# Design review of a minibinder against Galectin

Galectin target sequence: MASRFVLVKADVHCSWSKAPPRYRVYVNDELFAERTWIWRDVYLEENLQITADVGDYVISFHLIKPHRAELRVENVRVDIGPGHIVNGSTLRITE

Starting binder sequence: MNLSNEEYVEMQLEVFKRLQKKAPDVKLGGKKRLSILQISEDIFLWRIEYRGKVFYIEYERRR

Modelled complex:
Amino acid sequence: MASRFVLVKADVHCSWSKAPPRYRVYVNDELFAERTWIWRDVYLEENLQITADVGDYVISFHLIKPHRAELRVENVRVDIGPGHIVNGSTLRITE
Amino acid sequence: MNLSNEEYVEMQLEVFKRLQKKAPDVKLGGKKRLSILQISEDIFLWRIEYRGKVFYIEYERRR
Repeated sequence: MASRFVLVKADVHCSWSKAPPRYRVYVNDELFAERTWIWRDVYLEENLQITADVGDYVISFHLIKPHRAELRVENVRVDIGPGHIVNGSTLRITE
Repeated sequence: MNLSNEEYVEMQLEVFKRLQKKAPDVKLGGKKRLSILQISEDIFLWRIEYRGKVFYIEYERRR
């Protein structure tokens, strides 16, 4: 089976009050990215540029050591490529 | 994006500095919408919406 390119977009916001927090993005159990959030009152459109075989991939976002910080992720969606989002968080790559 | 966390912080700070030159009243606070797309191995395109205006900043990673 051949790999496919898929562009997944997600709207991310982090609120924090003490120190810039970090969050991680996983594709299944594989660390895809780690980001330090330096902004206040910003919405970030995350662009996840994924190459993978046909199949299902759970995309998850985890706030690291959340000291008075909260992470909100919305509108996980496929913008480019042969796939779609199932149950809000699973990327299904097709044909 | 194919960046270490340290590189990601460095990029954010540099892009913020360049944004300040274009919009001197900008702060890390204040409502903004950002999109960051890796358009080549070394180049990241930022699209920034701030106060009804759109700014594009290309960041080239240092290796």

All structures and binding effects described here are computed, not measured.

## R33K/L37K

R33K/L37K, in the binder's first strand, is predicted to diminish binding. K33 keeps little of arginine's contact with target Y43. L37 rests against target N47 and Q49, whereas K37 gives that up and sits near target K9, probably causing repulsion. Hydrogen bonds to N47 and Q49 also disappear. The starting design remains the current lead.

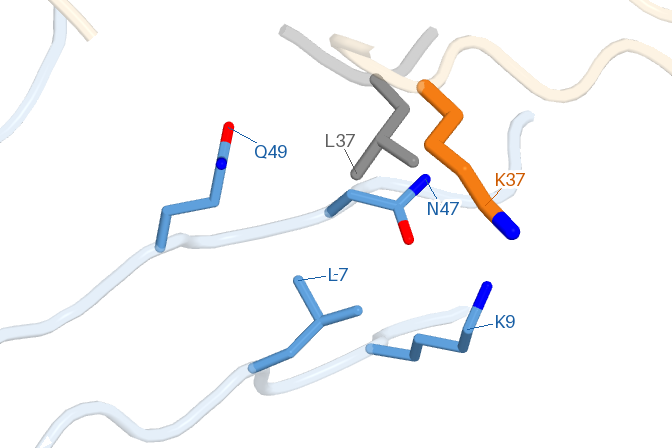
L37K beside target L7, K9, N47 and Q49, with the old side chain gray, the new one orange and target residues blue. Dashes in these pictures mark polar contacts in a single prediction; some don't hold up in repeat predictions, and the text doesn't count them.

## G29A/G30R/S35Y

Predicted binding is far weaker with G29A/G30R/S35Y. The binder's loop glycines only graze the target around R40, while strand residue S35 hydrogen-bonds to target E45 and N47. The mutant cannot be placed reliably, so reduced loop flexibility and an oversized tyrosine are only possible explanations.

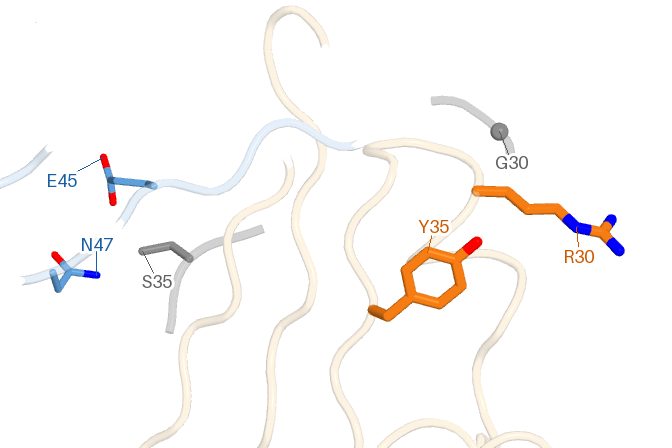
S35Y and G30R, overlaid on the earlier pose, with target E45 and N47.

## M1R/Y8K/L28M

M1R/Y8K/L28M is expected to hurt badly. In the current lead, terminal M1 and first-helix Y8 lie against target R35, and second-helix L28 meets target I38 and W39. Positive charges beside R35 may be repelled, but the mutant's binding arrangement is too uncertain to tell.

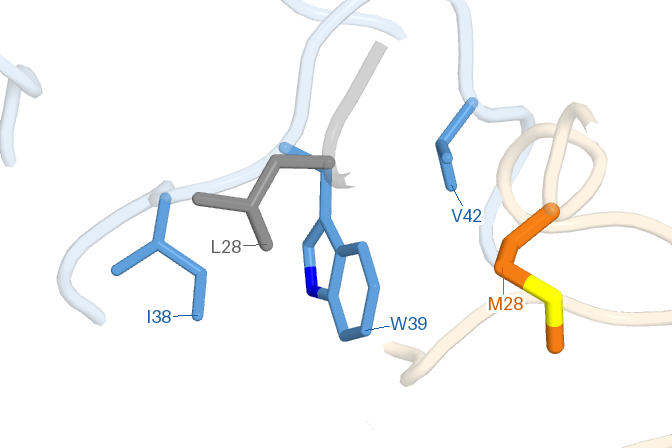
L28M, superimposed on the earlier pose, with target I38, W39 and V42.

## N5D/L34M

N5D/L34M is predicted to be tolerated, with binding about unchanged, and is not adopted. In the first helix, D5 preserves hydrogen bonding to target T36 and forms a salt bridge with target R22, but also approaches the target's negative E34. In the first strand, M34 retains target W39 and V42 but loses L44. These gains and losses may cancel.

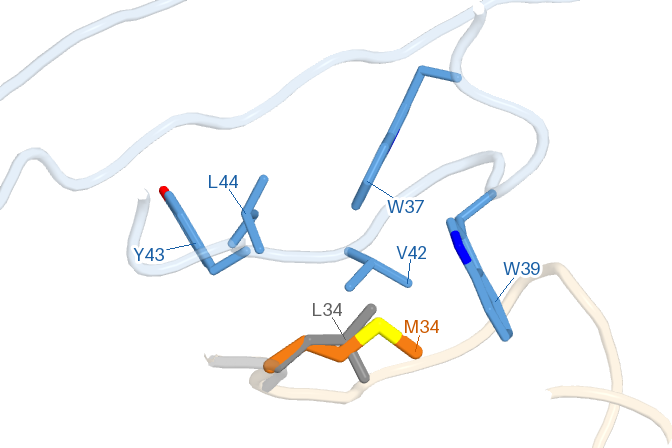
L34M among target W37, W39, V42, Y43 and L44.

## Q12L/L34V

Q12L/L34V is predicted to boost binding, and this mutant becomes the current lead. In the first helix, Q12 hydrogen-bonds to target T36 and W39 and touches I38; L12 instead lays a nonpolar side chain against I38 and W39. V34 lets go of W39 but keeps target V42 and L44, along with backbone pairing to Y43 and E45. Leucine plausibly suits the hydrophobic loop, and valine favors strands, though neither edit is tested alone.

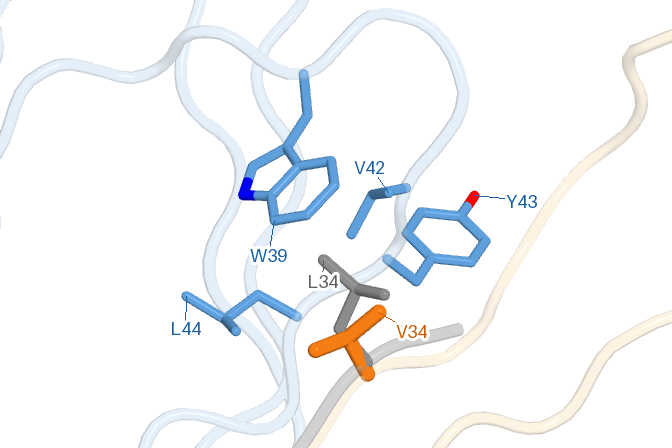
L34V with target W39, V42, Y43 and L44.

## V54T/E60Q

V54T/E60Q is predicted to be severely damaging. Both positions lie in the binder's third strand without lasting target contact, and the mutant has no dependable bound model. The contacts do not explain this result.

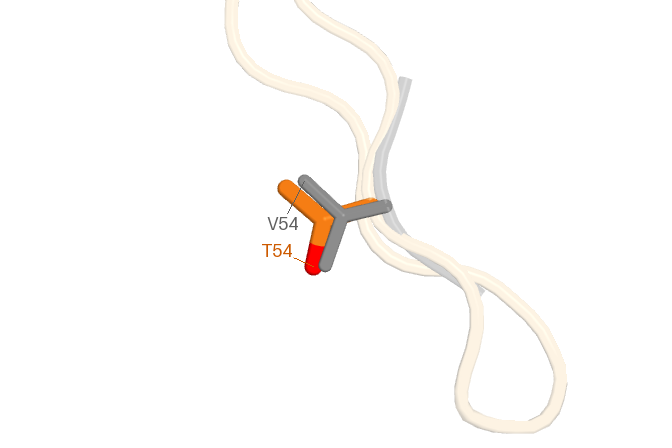
V54T, overlaid on the earlier pose, with no target residue near enough to draw.

## F16S/V54T

F16S/V54T is expected to help, and both edits are carried forward. First-helix F16 touches target W39 in the starting design, but by now neither edited position holds a steady contact, before or after substitution. A salt bridge appears between binder K32 and target D41, so the benefit may be indirect. Since V54T is accommodated here, E60Q is the likelier culprit in the previous mutant.

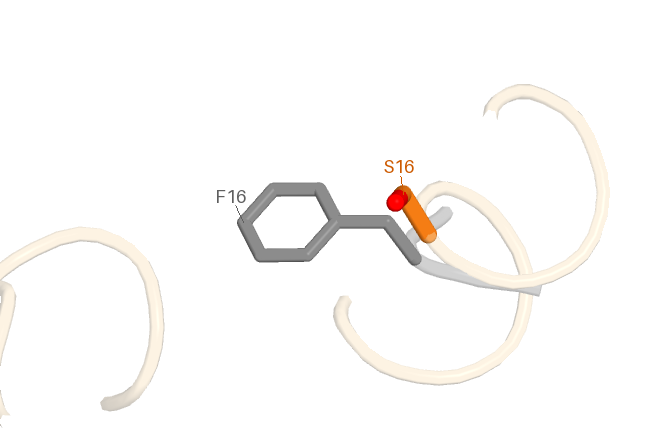
F16S, with no target residue within drawing range.

## Y8F/V34I/L37V

With Y8F/V34I/L37V, predicted binding is much weaker. F8 still meets target R35, and I34 adds contact with target W39. However, L37 spans target L7, N47 and Q49, while the shorter V37 reaches only N47. Backbone hydrogen bonds from binder M1 and L3 to R35 also vanish. These losses may outweigh the added contact.

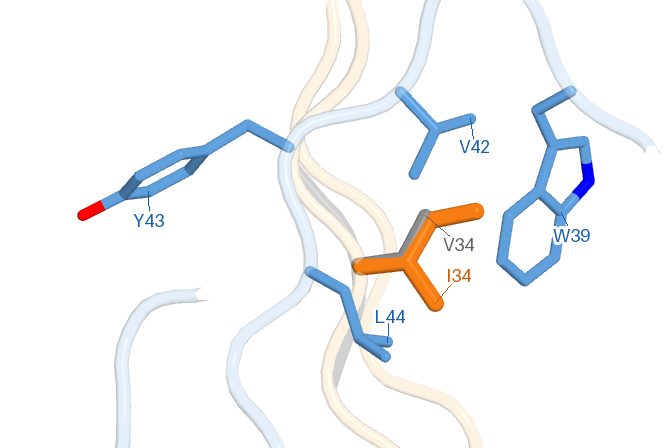
V34I alongside target W39, V42, Y43 and L44.

## V9L/A23V/L28K

V9L/A23V/L28K is predicted to be advantageous and becomes the current lead. In the first helix, V9 only brushes target T36, whereas the longer L9 settles against T36 and I38. Loop position 23 and helix position 28 make no persistent target contact in either design. Better filling at position 9 is the likeliest explanation, although that edit is not isolated.

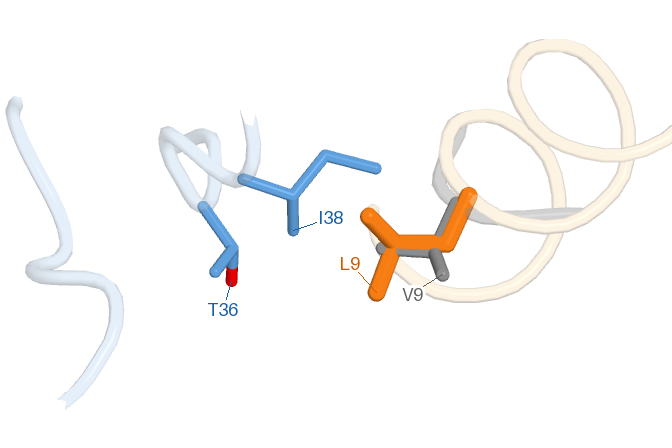
V9L next to target T36 and I38.

## L9S/L37Q/Q38N

L9S/L37Q/Q38N is predicted to diminish binding sharply. It removes the leucines covering target T36 and I38 and target L7, N47 and Q49, and shortens strand residue 38, whose backbone bonds to Q49. Lost nonpolar surface may be responsible, but the new contacts cannot be established.

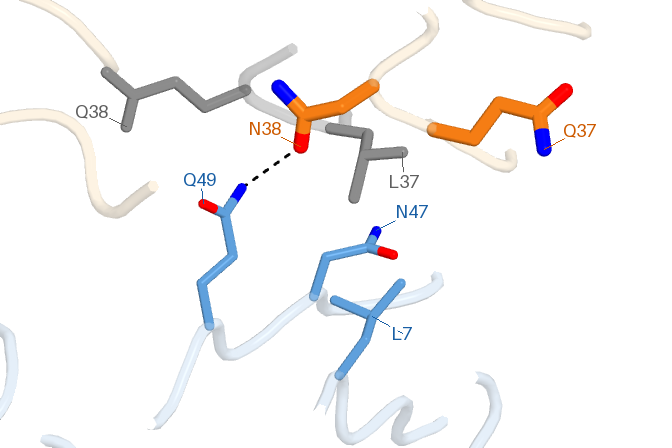
L37Q and Q38N with target L7, N47 and Q49.

## L3D/G30H

The loop edits L3D/G30H are expected to hurt. D3 loses the backbone hydrogen bond that L3 makes to target R35, and binder M1 and N5 also release R35. Like glycine, H30 only skims target D41, which points tentatively to a loosened N-terminus as the cause.

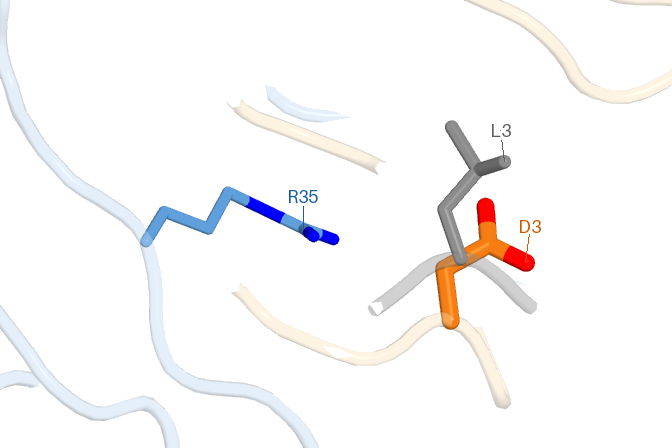
L3D near target R35.

## S35L/L37F

Predicted binding falls steeply with S35L/L37F. Leucine cannot reproduce the side-chain hydrogen bonds of S35 to target E45 and N47, and phenylalanine may crowd the site of binder L37. Both ideas remain inferences, as the mutant's placement is unreliable.

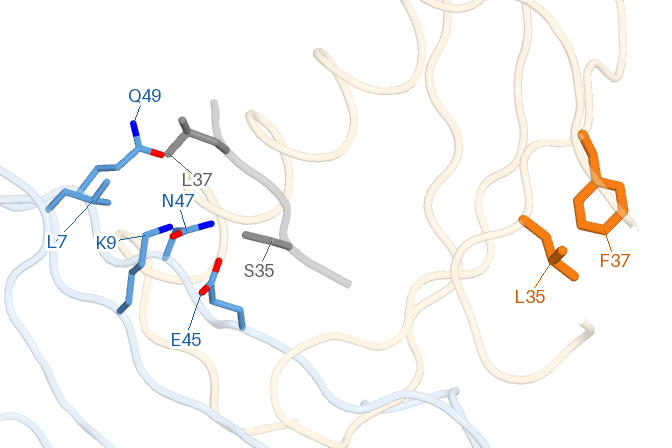
L37F and S35L, laid over the earlier pose, with target L7, K9, E45, N47 and Q49.

## L37Q/Q38S

L37Q/Q38S is predicted to be highly damaging. S38 preserves the backbone hydrogen bond to target Q49, but Q37 touches only target N47, giving up leucine's contacts with L7 and Q49. Binder L9 also slips from target I38. Of the two edits, the polar replacement at 37 looks the more costly.

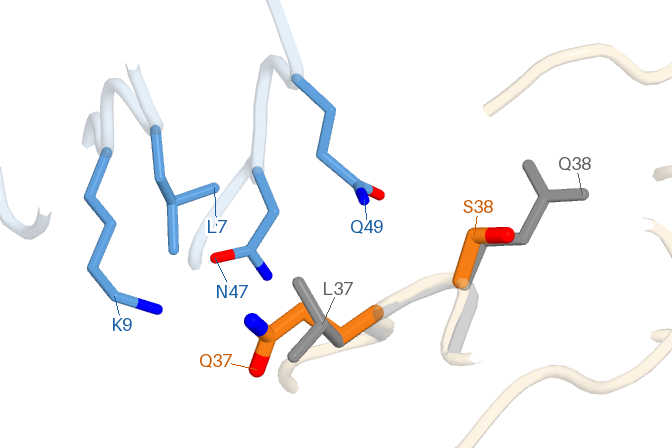
L37Q and Q38S beside target L7, K9, N47 and Q49.

## L12I/V34M/R47K

For L12I/V34M/R47K, predicted binding is far weaker. I12 keeps leucine's partners, while M34 exchanges target L44 for W39. In the second strand, K47 loses arginine's salt bridge to target E45 despite carrying the same charge. Methionine at 34 is tolerated in the earlier N5D/L34M mutant, so the lost bridge may matter, though methionine here replaces valine rather than leucine.

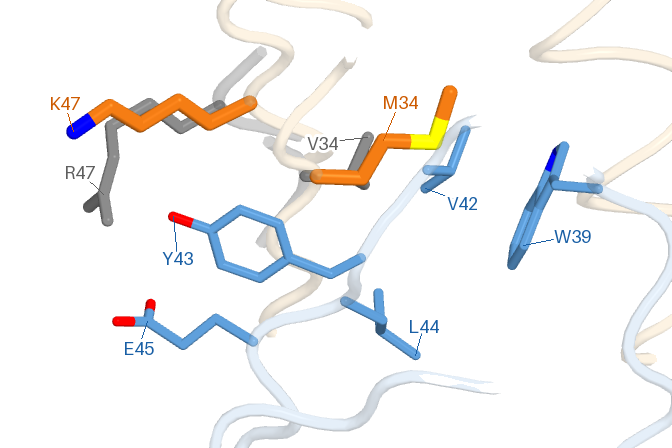
V34M and R47K with target W39, V42, Y43, L44 and E45.

## Y8I/L37T

Y8I/L37T is expected to hurt greatly, and its bound arrangement is unresolved. Isoleucine removes the aromatic ring lying against target R35, while threonine is shorter and more polar than binder L37. Either could contribute.

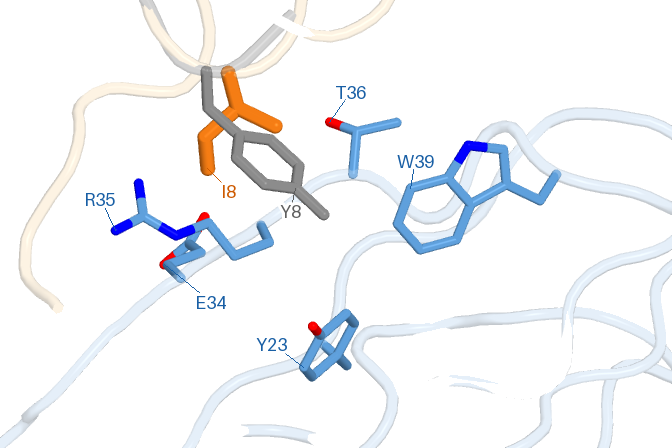
Y8I, superimposed on the earlier pose, with target Y23, E34, R35, T36 and W39.

## K31R/K32L/L37E

K31R/K32L/L37E is predicted to diminish binding heavily. Loop residue R31 trades contact with target D41 for a salt bridge to E45, but nears the target's positive R77. In the strand, L32 gains target W39 while forfeiting lysine's salt bridge to D41. E37 holds none of leucine's contacts, plausibly an important part of the loss.

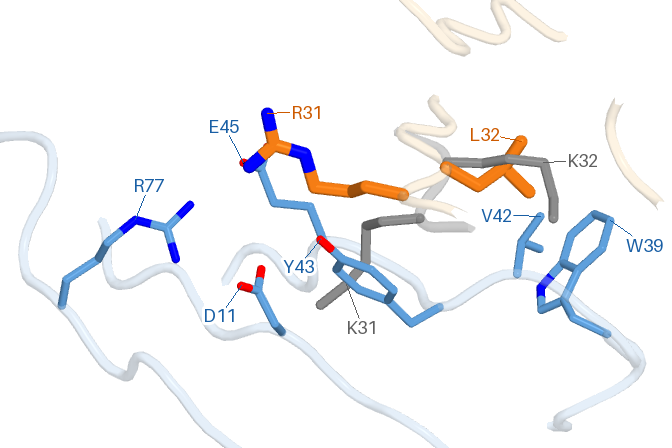
K32L and K31R, with the old binder laid onto the new pose, beside target D11, W39, V42, Y43, E45 and R77.

## The final design and what the target favors

The best design carries V9L/Q12L/F16S/A23V/L28K/L34V/V54T, and its predicted binding is far stronger than that of the starting design, with a confidently modelled interface.

Final sequence: MNLSNEEYLEMLLEVSKRLQKKVPDVKKGGKKRVSILQISEDIFLWRIEYRGKTFYIEYERRR

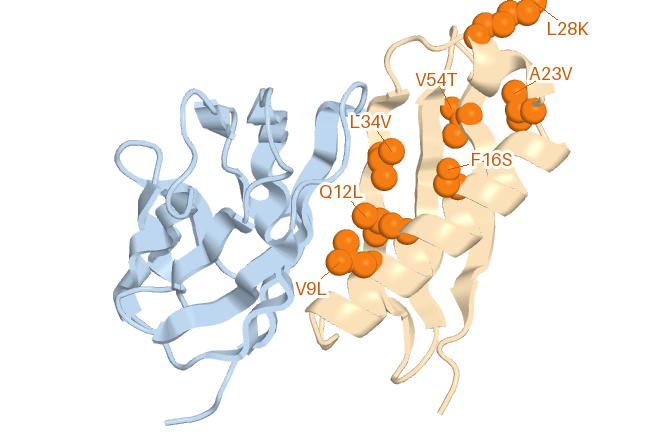
The whole final complex, with the target pale blue, the binder pale orange and side chains that differ from the start as orange spheres.

The predictions favor a binder strand that pairs through positions 32 and 34 with the backbone of target D41, Y43 and E45. Along it, they favor a compact valine at 34 against target V42 and L44, a small hydrogen-bonding serine at 35 for E45 and N47, and leucine at 37 across L7, N47 and Q49. Every mutant replacing L37 has weaker predicted binding, although each also carries other edits.

On the first helix, the favored pattern is leucine at 9 and 12, covering target T36, I38 and W39, with a hydrogen-bonding residue at 5 for T36. Binder Y8 and the N-terminal backbone hold target R35. Positive side chains complete the modelled interface: binder K32 pairs with target D41, R33 with target D11 and E45, and R47 with target E45.

The predictions argue against bulk at 35, shorter, polar or aromatic residues at 37, and edits that release target R35 or break those salt bridges. Even conservative or distant substitutions deserve checking, since some accompany large predicted losses.